Client: My target is the THUMP domain of tRNA sulfurtransferase from Aliivibrio salmonicida. The site spans a helix and the neighboring strand and loops.

Target: NQVLTAVTHTPGIHHTLEVKQTAFADMHDIYEQCLEMNREIIEGKTFCVRVKRRGTHPFTSIELERYVGGGLNQAVESAKVKLKNPDVTVKFEVENEKLNLVIAR

Starting nanobody, numbered sequentially like the target: QVQLQESGGGLVQAGGSLRLSCTTSGLTSRIYLLSWFRQAPGEEREFVGAIDYDDGRTDYADSVKGRFTISRDNAKNTFYLQMNSLKTEDTAVYYCAAKLLDPYGTPGSEYYWGQGTQVTVSS

Modelled complex:
């Protein structure tokens, strides 16, 4: 497990994000890791899942978003999926064999 | 019981553009994902890109990002693959394919395939 800092560039504004980089076996493993990191953050709130994908995988980002979102919705009874203007966006990236989970501040 | 039919394939010079269409019919209310694949002679079928049926978000293979765009028409029965800056490596049979929700609303894993349309890019 590694914590990495990513810098995003917007003209006039610089942002840094901390990410936890891990391995994953499949979509279910990604879901489990996302649940552990995000359970408390999404309790009692509306949320959506957004995935950025690079490389070749047996799934699309769309499939992974739906898989993880459905799983979180079932596991966290007080949370509710909302695709437009949710309280929380659960965001992560899948690069080749690596999963980058965004650490909330 | 979903049917998909591709059209718009043909011969195009390298650097050119071509638009493929995929018309869907049958049990279209259950489609959640529309994907494009391609297969060159002697190669395995390769993912090109996909579009979410509900919100229109897209996902692309690295090899086509910035050159290919998937879109859906207002009638929601036709999907397009706009291919720009074509290269000879893009020569293949292009397939559209759909995944459906099961009767309980759970995403199914099986693709339902169209017949394919040939795209040939000459130098």
């Amino acid at each position: 497990n590694q914590v990495l800092t990513a810098v995003t560039h917007t003209p006039g504004i610089h942002h840094t994000l901390e990410v936890k980089q891990t391995a994953f076996a499949d979509m279910h493993d990604i879901y489990e890791q996302c649940l552990e990191m995000n359970r408390e953050i999404i309790e009692g709130k509306t949320f959506c899942v957004r995935v950025k994908r690079r490389g070749t995988h047996p799934f699309t980002s769309i499939e992974l978003e739906r898989y993880v979102g459905g799983g979180l919705n079932q596991a966290v009874e007080s949370a509710k999926v909302k695709l437009k203007n949710p309280d929380v966006t659960v965001k992560f990236e899948v690069e080749n064999e690596k999963l980058n989970l965004v650490i909330a501040r | 019981q979903v049917q998909l039919q591709e059209s718009g394939g043909g011969l195009v010079q390298a650097g050119g553009s071509l638009r493929l269409s995929c018309t869907t019919s049958g049990l279209t209310s259950r489609i959640y994902l529309l994907s494009w694949f391609r297969q060159a002679p002697g190669e395995e079928r390769e993912f090109v890109g996909a579009i979410d049926y509900d919100d229109g978000r897209t996902d692309y293979a690295d090899s086509v990002k910035g050159r290919f765009t998937i879109s859906r028409d207002n009638a929601k029965n036709t999907f397009y693959l706009q291919m720009n800056s074509l290269k000879t490596e893009d020569t293949a049979v292009y397939y559209c394919a759909a995944k459906l929700l099961d009767p309980y609303g759970t995403p199914g894993s099986e693709y339902y395939w169209g017949q394919g349309t040939q795209v040939t890019v000459s130098s």

What does the site offer?

Consultant: The target's helix presents hydrophobic I62 among charged E63, E65 and R66, while its strand carries R50 and R53. All structures and binding outcomes here are computed, not measured. Each design is compared with the baseline, the best so far.

Client: Binder Y32 in CDR1 packs on target R66, and D54 in CDR2 forms a salt bridge with it. What does Y32->H/D54->E do?

Consultant: It is predicted to weaken binding greatly. No reliable pose emerges, so new contacts are unknown. A smaller ring and longer acid may fit R66 poorly.

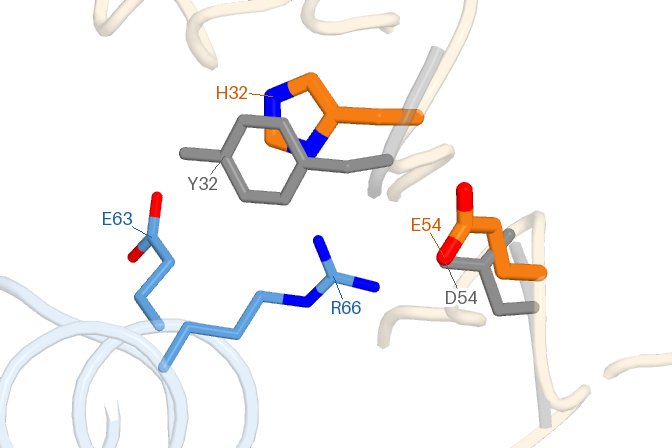
Y32->H/D54->E near target E63 and R66, with old side chains gray, new ones orange and target residues blue. Each close-up shows one of several predicted models, with close polar atoms joined by dashes; the description keeps to bonds found in a majority of the models.

Client: And D54->S/D59->S? Besides that D54 bridge, CDR2's D59 pairs with target R53, packs on T60 and S61, and hydrogen-bonds to the S61 backbone.

Consultant: That is a far poorer predicted binder, with no dependable pose. Serine cannot form either salt bridge, which may explain it.

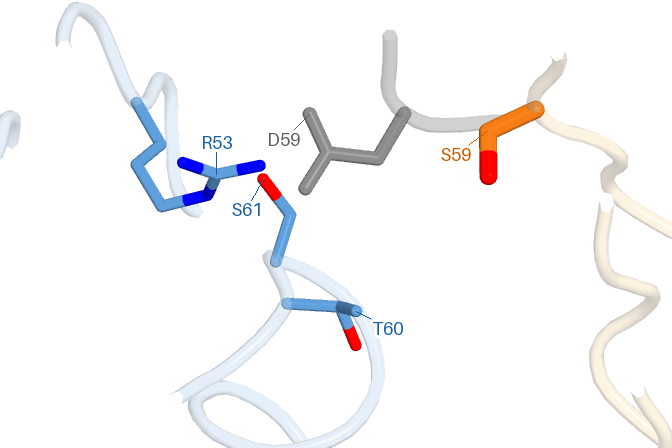
D59->S near target R53, T60 and S61.

Client: What about D54->F/R57->K? D54 pairs with target R66, while CDR2's R57 bridges to E65 and lies against the like-charged R50.

Consultant: The pair is predicted to be roughly neutral. F54 only grazes R66. K57 keeps the E65 bridge, leaves R50 and packs on target S61, I62 and E65. Either the D54 bridge is dispensable or lysine compensates.

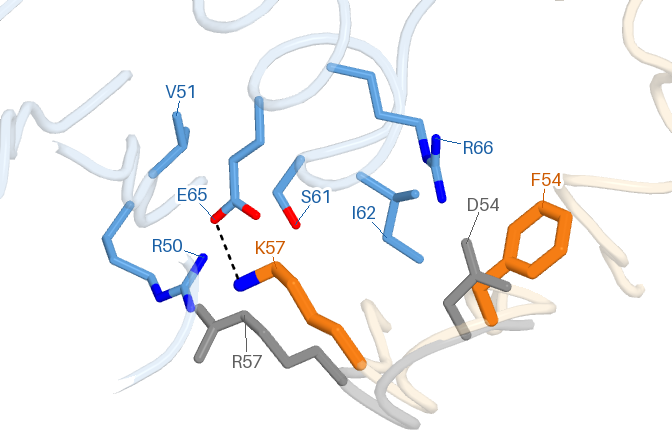
D54->F/R57->K near target R50, S61, I62, E65 and R66.

Client: Y32->Q/K99->N changes the ring on target R66 and the CDR3 lysine paired with target E63. How does it fare?

Consultant: It is predicted to be strongly deleterious, and its placement is uncertain. Losing both aromatic packing and a charge pair could loosen the hold on the helix.

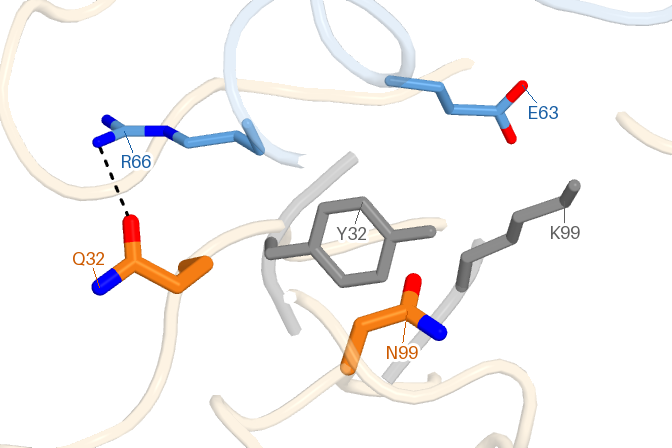
Y32->Q/K99->N near target E63 and R66.

Client: Take R57->Y/D59->L, at the partners of target E65 and R53.

Consultant: Predicted binding weakens sharply, without a trustworthy pose. Bulky, uncharged side chains probably serve these charged partners badly.

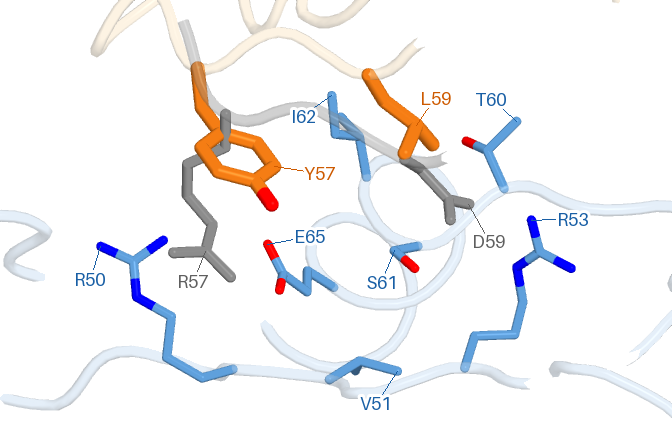
R57->Y/D59->L near target R50, R53, S61 and E65.

Client: How about A50->M/K99->R? CDR2's A50 just brushes target T60 and I62, and K99 pairs with E63.

Consultant: This is a much poorer predicted binder, with no settled pose. The positive charge survives, so size or shape may be the problem at either position.

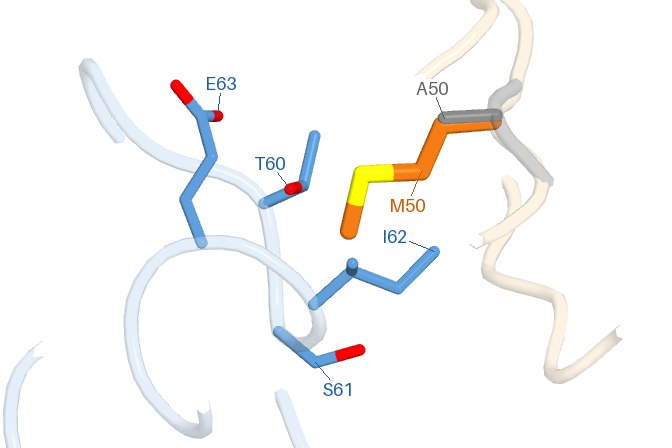
A50->M, laid onto the baseline pose, near target T60 and I62.

Client: Suppose the partners of target E65 and R53 change through R57->D/D59->Q.

Consultant: The predicted effect is severely deleterious, and docking is unresolved. Aspartate could repel E65, while glutamine offers R53 no charge.

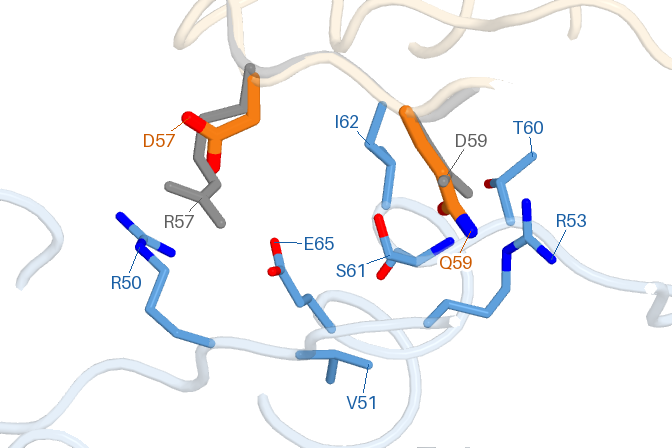
R57->D/D59->Q, laid onto the baseline pose, near target R50, R53 and E65.

Client: CDR1's L33 packs on target I62 and E63, and CDR2's D52 touches I62 and bridges to R66. What of L33->Q/D52->E?

Consultant: It is predicted to weaken binding substantially, leaving no credible pose. Glutamine may cover hydrophobic I62 poorly, and glutamate may be too long.

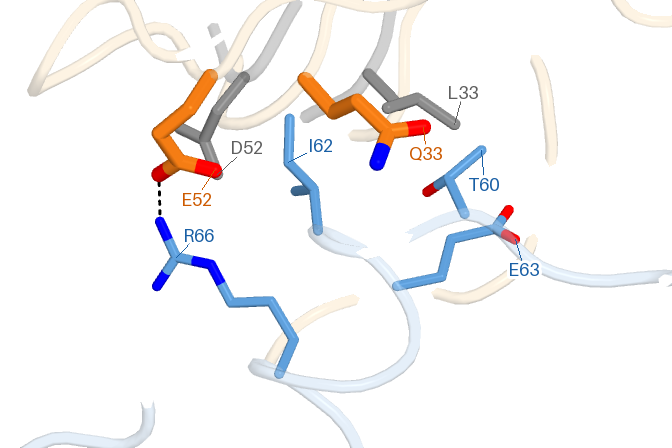
L33->Q/D52->E near target I62, E63 and R66.

Client: And Y32->H/L33->Y, where the binder rests on target R66, I62 and E63?

Consultant: It makes a far poorer predicted binder that cannot be reliably placed. Tyrosine might crowd leucine's space, though histidine could also be responsible.

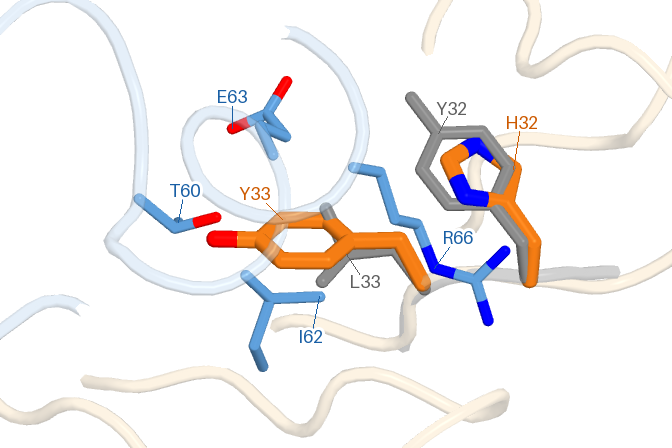
Y32->H/L33->Y, laid onto the baseline pose, near target I62, E63 and R66.

Client: Consider Y32->W/R57->S, changing the ring on target R66 and the bridge to E65.

Consultant: The combination is predicted to be highly deleterious, with no firm pose. Serine gives up the bridge, a plausible cause, but tryptophan's share cannot be separated here.

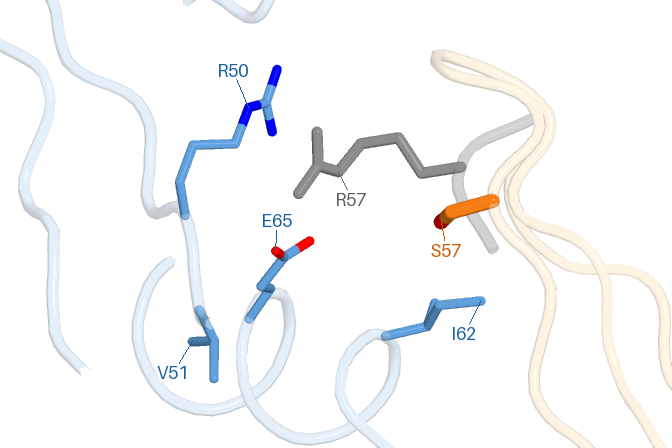
R57->S near target R50, I62 and E65.

Client: What happens with Y32->A/D54->N? Both original residues contact target R66.

Consultant: Binding is predicted to weaken greatly, and the pose is uncertain. Since an uncharged residue at 54 is tolerated alongside K57, I suspect the missing ring.

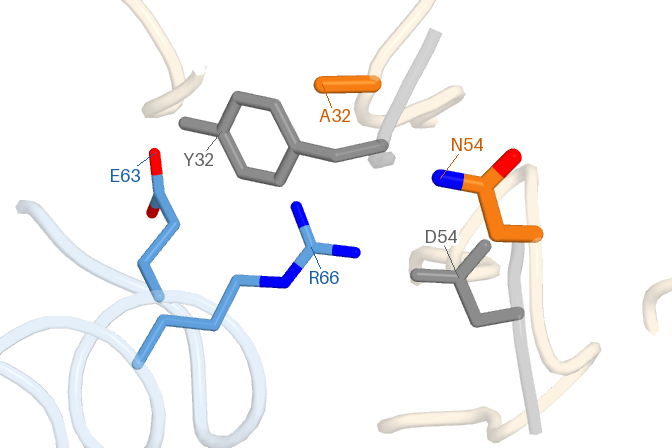
Y32->A/D54->N near target E63 and R66.

Client: Y32->E/L33->K puts charges where the binder packs on target R66, I62 and E63. What follows?

Consultant: A much poorer predicted binder, lacking a dependable pose. The charges look complementary, but may not make up for lost nonpolar packing.

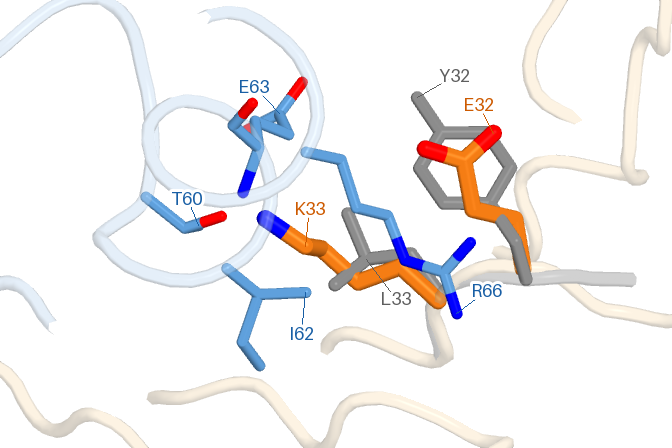
Y32->E/L33->K, laid onto the baseline pose, near target I62, E63 and R66.

Client: And L33->F/A50->N? L33 lies on target I62 and E63, and A50 skims T60 and I62.

Consultant: That is predicted to be strongly deleterious, with no convincing pose. Both side chains grow, perhaps overfilling the space around I62.

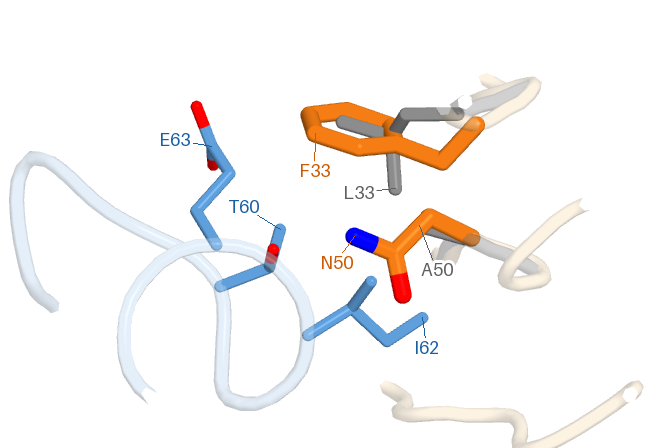
L33->F/A50->N, laid onto the baseline pose, near target T60, I62 and E63.

Client: What about R57->N/D59->E, at the bridges to target E65 and R53?

Consultant: It is predicted to weaken binding, plainly though less drastically, again without a reliable pose. Keeping an acid at 59 may soften the loss of charge at 57.

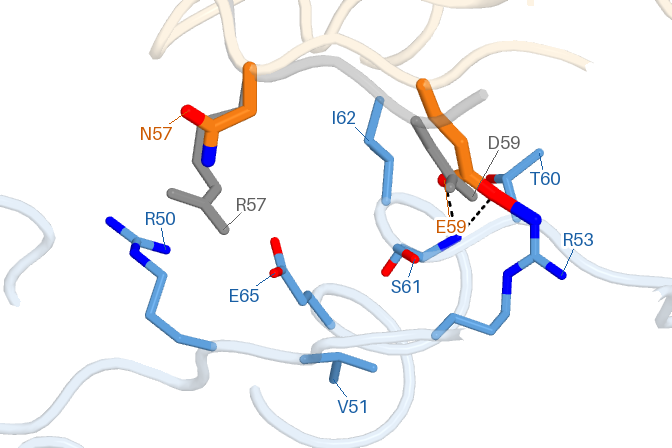
R57->N/D59->E near target R50, R53 and E65.

Client: How does Y32->K/I51->F do? Y32 rests on target R66, while CDR2's I51 hardly reaches I62.

Consultant: It is a far poorer predicted binder, and its placement is unclear. Lysine could repel R66, and phenylalanine might distort CDR2.

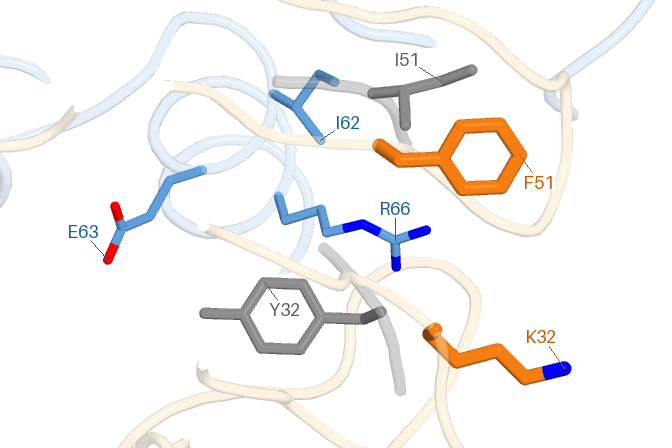
Y32->K/I51->F near target I62, E63 and R66.

Client: And Y32->W/T106->N? Y32 packs on target R66, and CDR3's T106 has no lasting target contact.

Consultant: This is predicted to be beneficial and becomes the baseline. W32 packs on target E63 as well as R66, while N106 makes no persistent contact. The broader ring may help, although neither replacement is tested alone. It also casts suspicion on serine in Y32->W/R57->S.

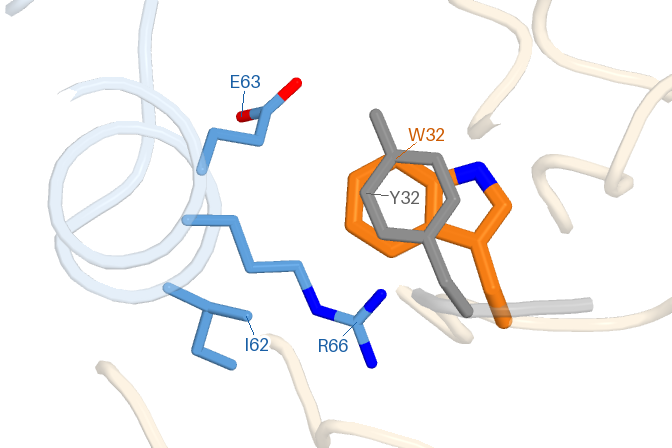
Y32->W near target I62, E63 and R66.

Client: On that baseline, what does I51->T/D55->G do? These CDR2 residues only graze target I62 and L83, respectively.

Consultant: It is predicted to strengthen binding, and both replacements carry forward. Binder T51 still grazes I62, and binder G55 has no stable contact. Elsewhere, R57 gains packing on target I62, and CDR3's P107 on R66. Yet D52 leaves I62, and both D52 and D54 lose their R66 bridges. Glycine may let the loop resettle, but the contacts do not clearly explain the gain.

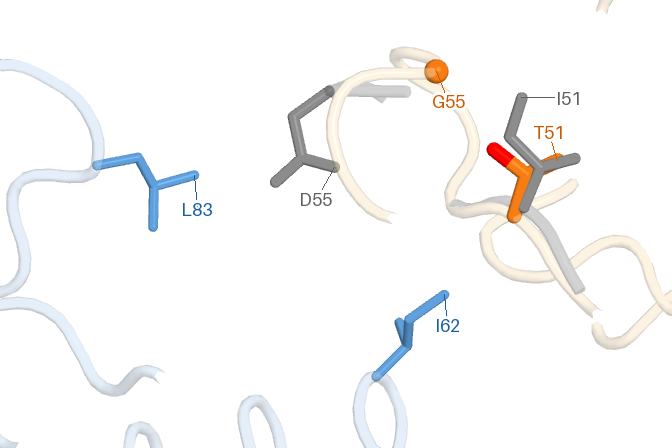
I51->T/D55->G near target I62 and L83.

Client: Which design is best overall?

Consultant: The one carrying Y32->W/I51->T/D55->G/T106->N. It is a far better predicted binder than the start, with moderate confidence in its interface.

Its sequence: QVQLQESGGGLVQAGGSLRLSCTTSGLTSRIWLLSWFRQAPGEEREFVGATDYDGGRTDYADSVKGRFTISRDNAKNTFYLQMNSLKTEDTAVYYCAAKLLDPYGNPGSEYYWGQGTQVTVSS

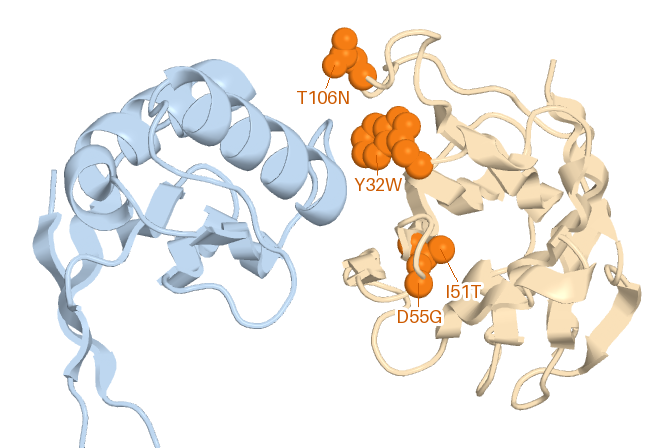
The final complex, with the target pale blue, the binder pale orange and side chains differing from the start as orange spheres.

Client: So what does this target want?

Consultant: The predictions favor packing on its helix, flanked by matched charges. On the binder, that means a large aromatic at 32 against target E63 and R66, leucine at 33 on I62 and E63, and proline at 107 on R66. They also favor a positive side chain at 57 for target E65, aspartate at 59 for R53, and lysine at 99 for E63. In the framework, never varied here, binder F47 packs on target T60, the backbone of binder Y60 hydrogen-bonds to target R53, and binder D62 to the backbone of target G55. Salt bridges to R66 appear optional.

The predictions argue against smaller or charged residues at binder position 32, polar or aromatic ones at 33, extra bulk at 50, and removing the charges at 57, 59 or 99. Because every replacement comes paired with another, these single-position preferences remain inferences.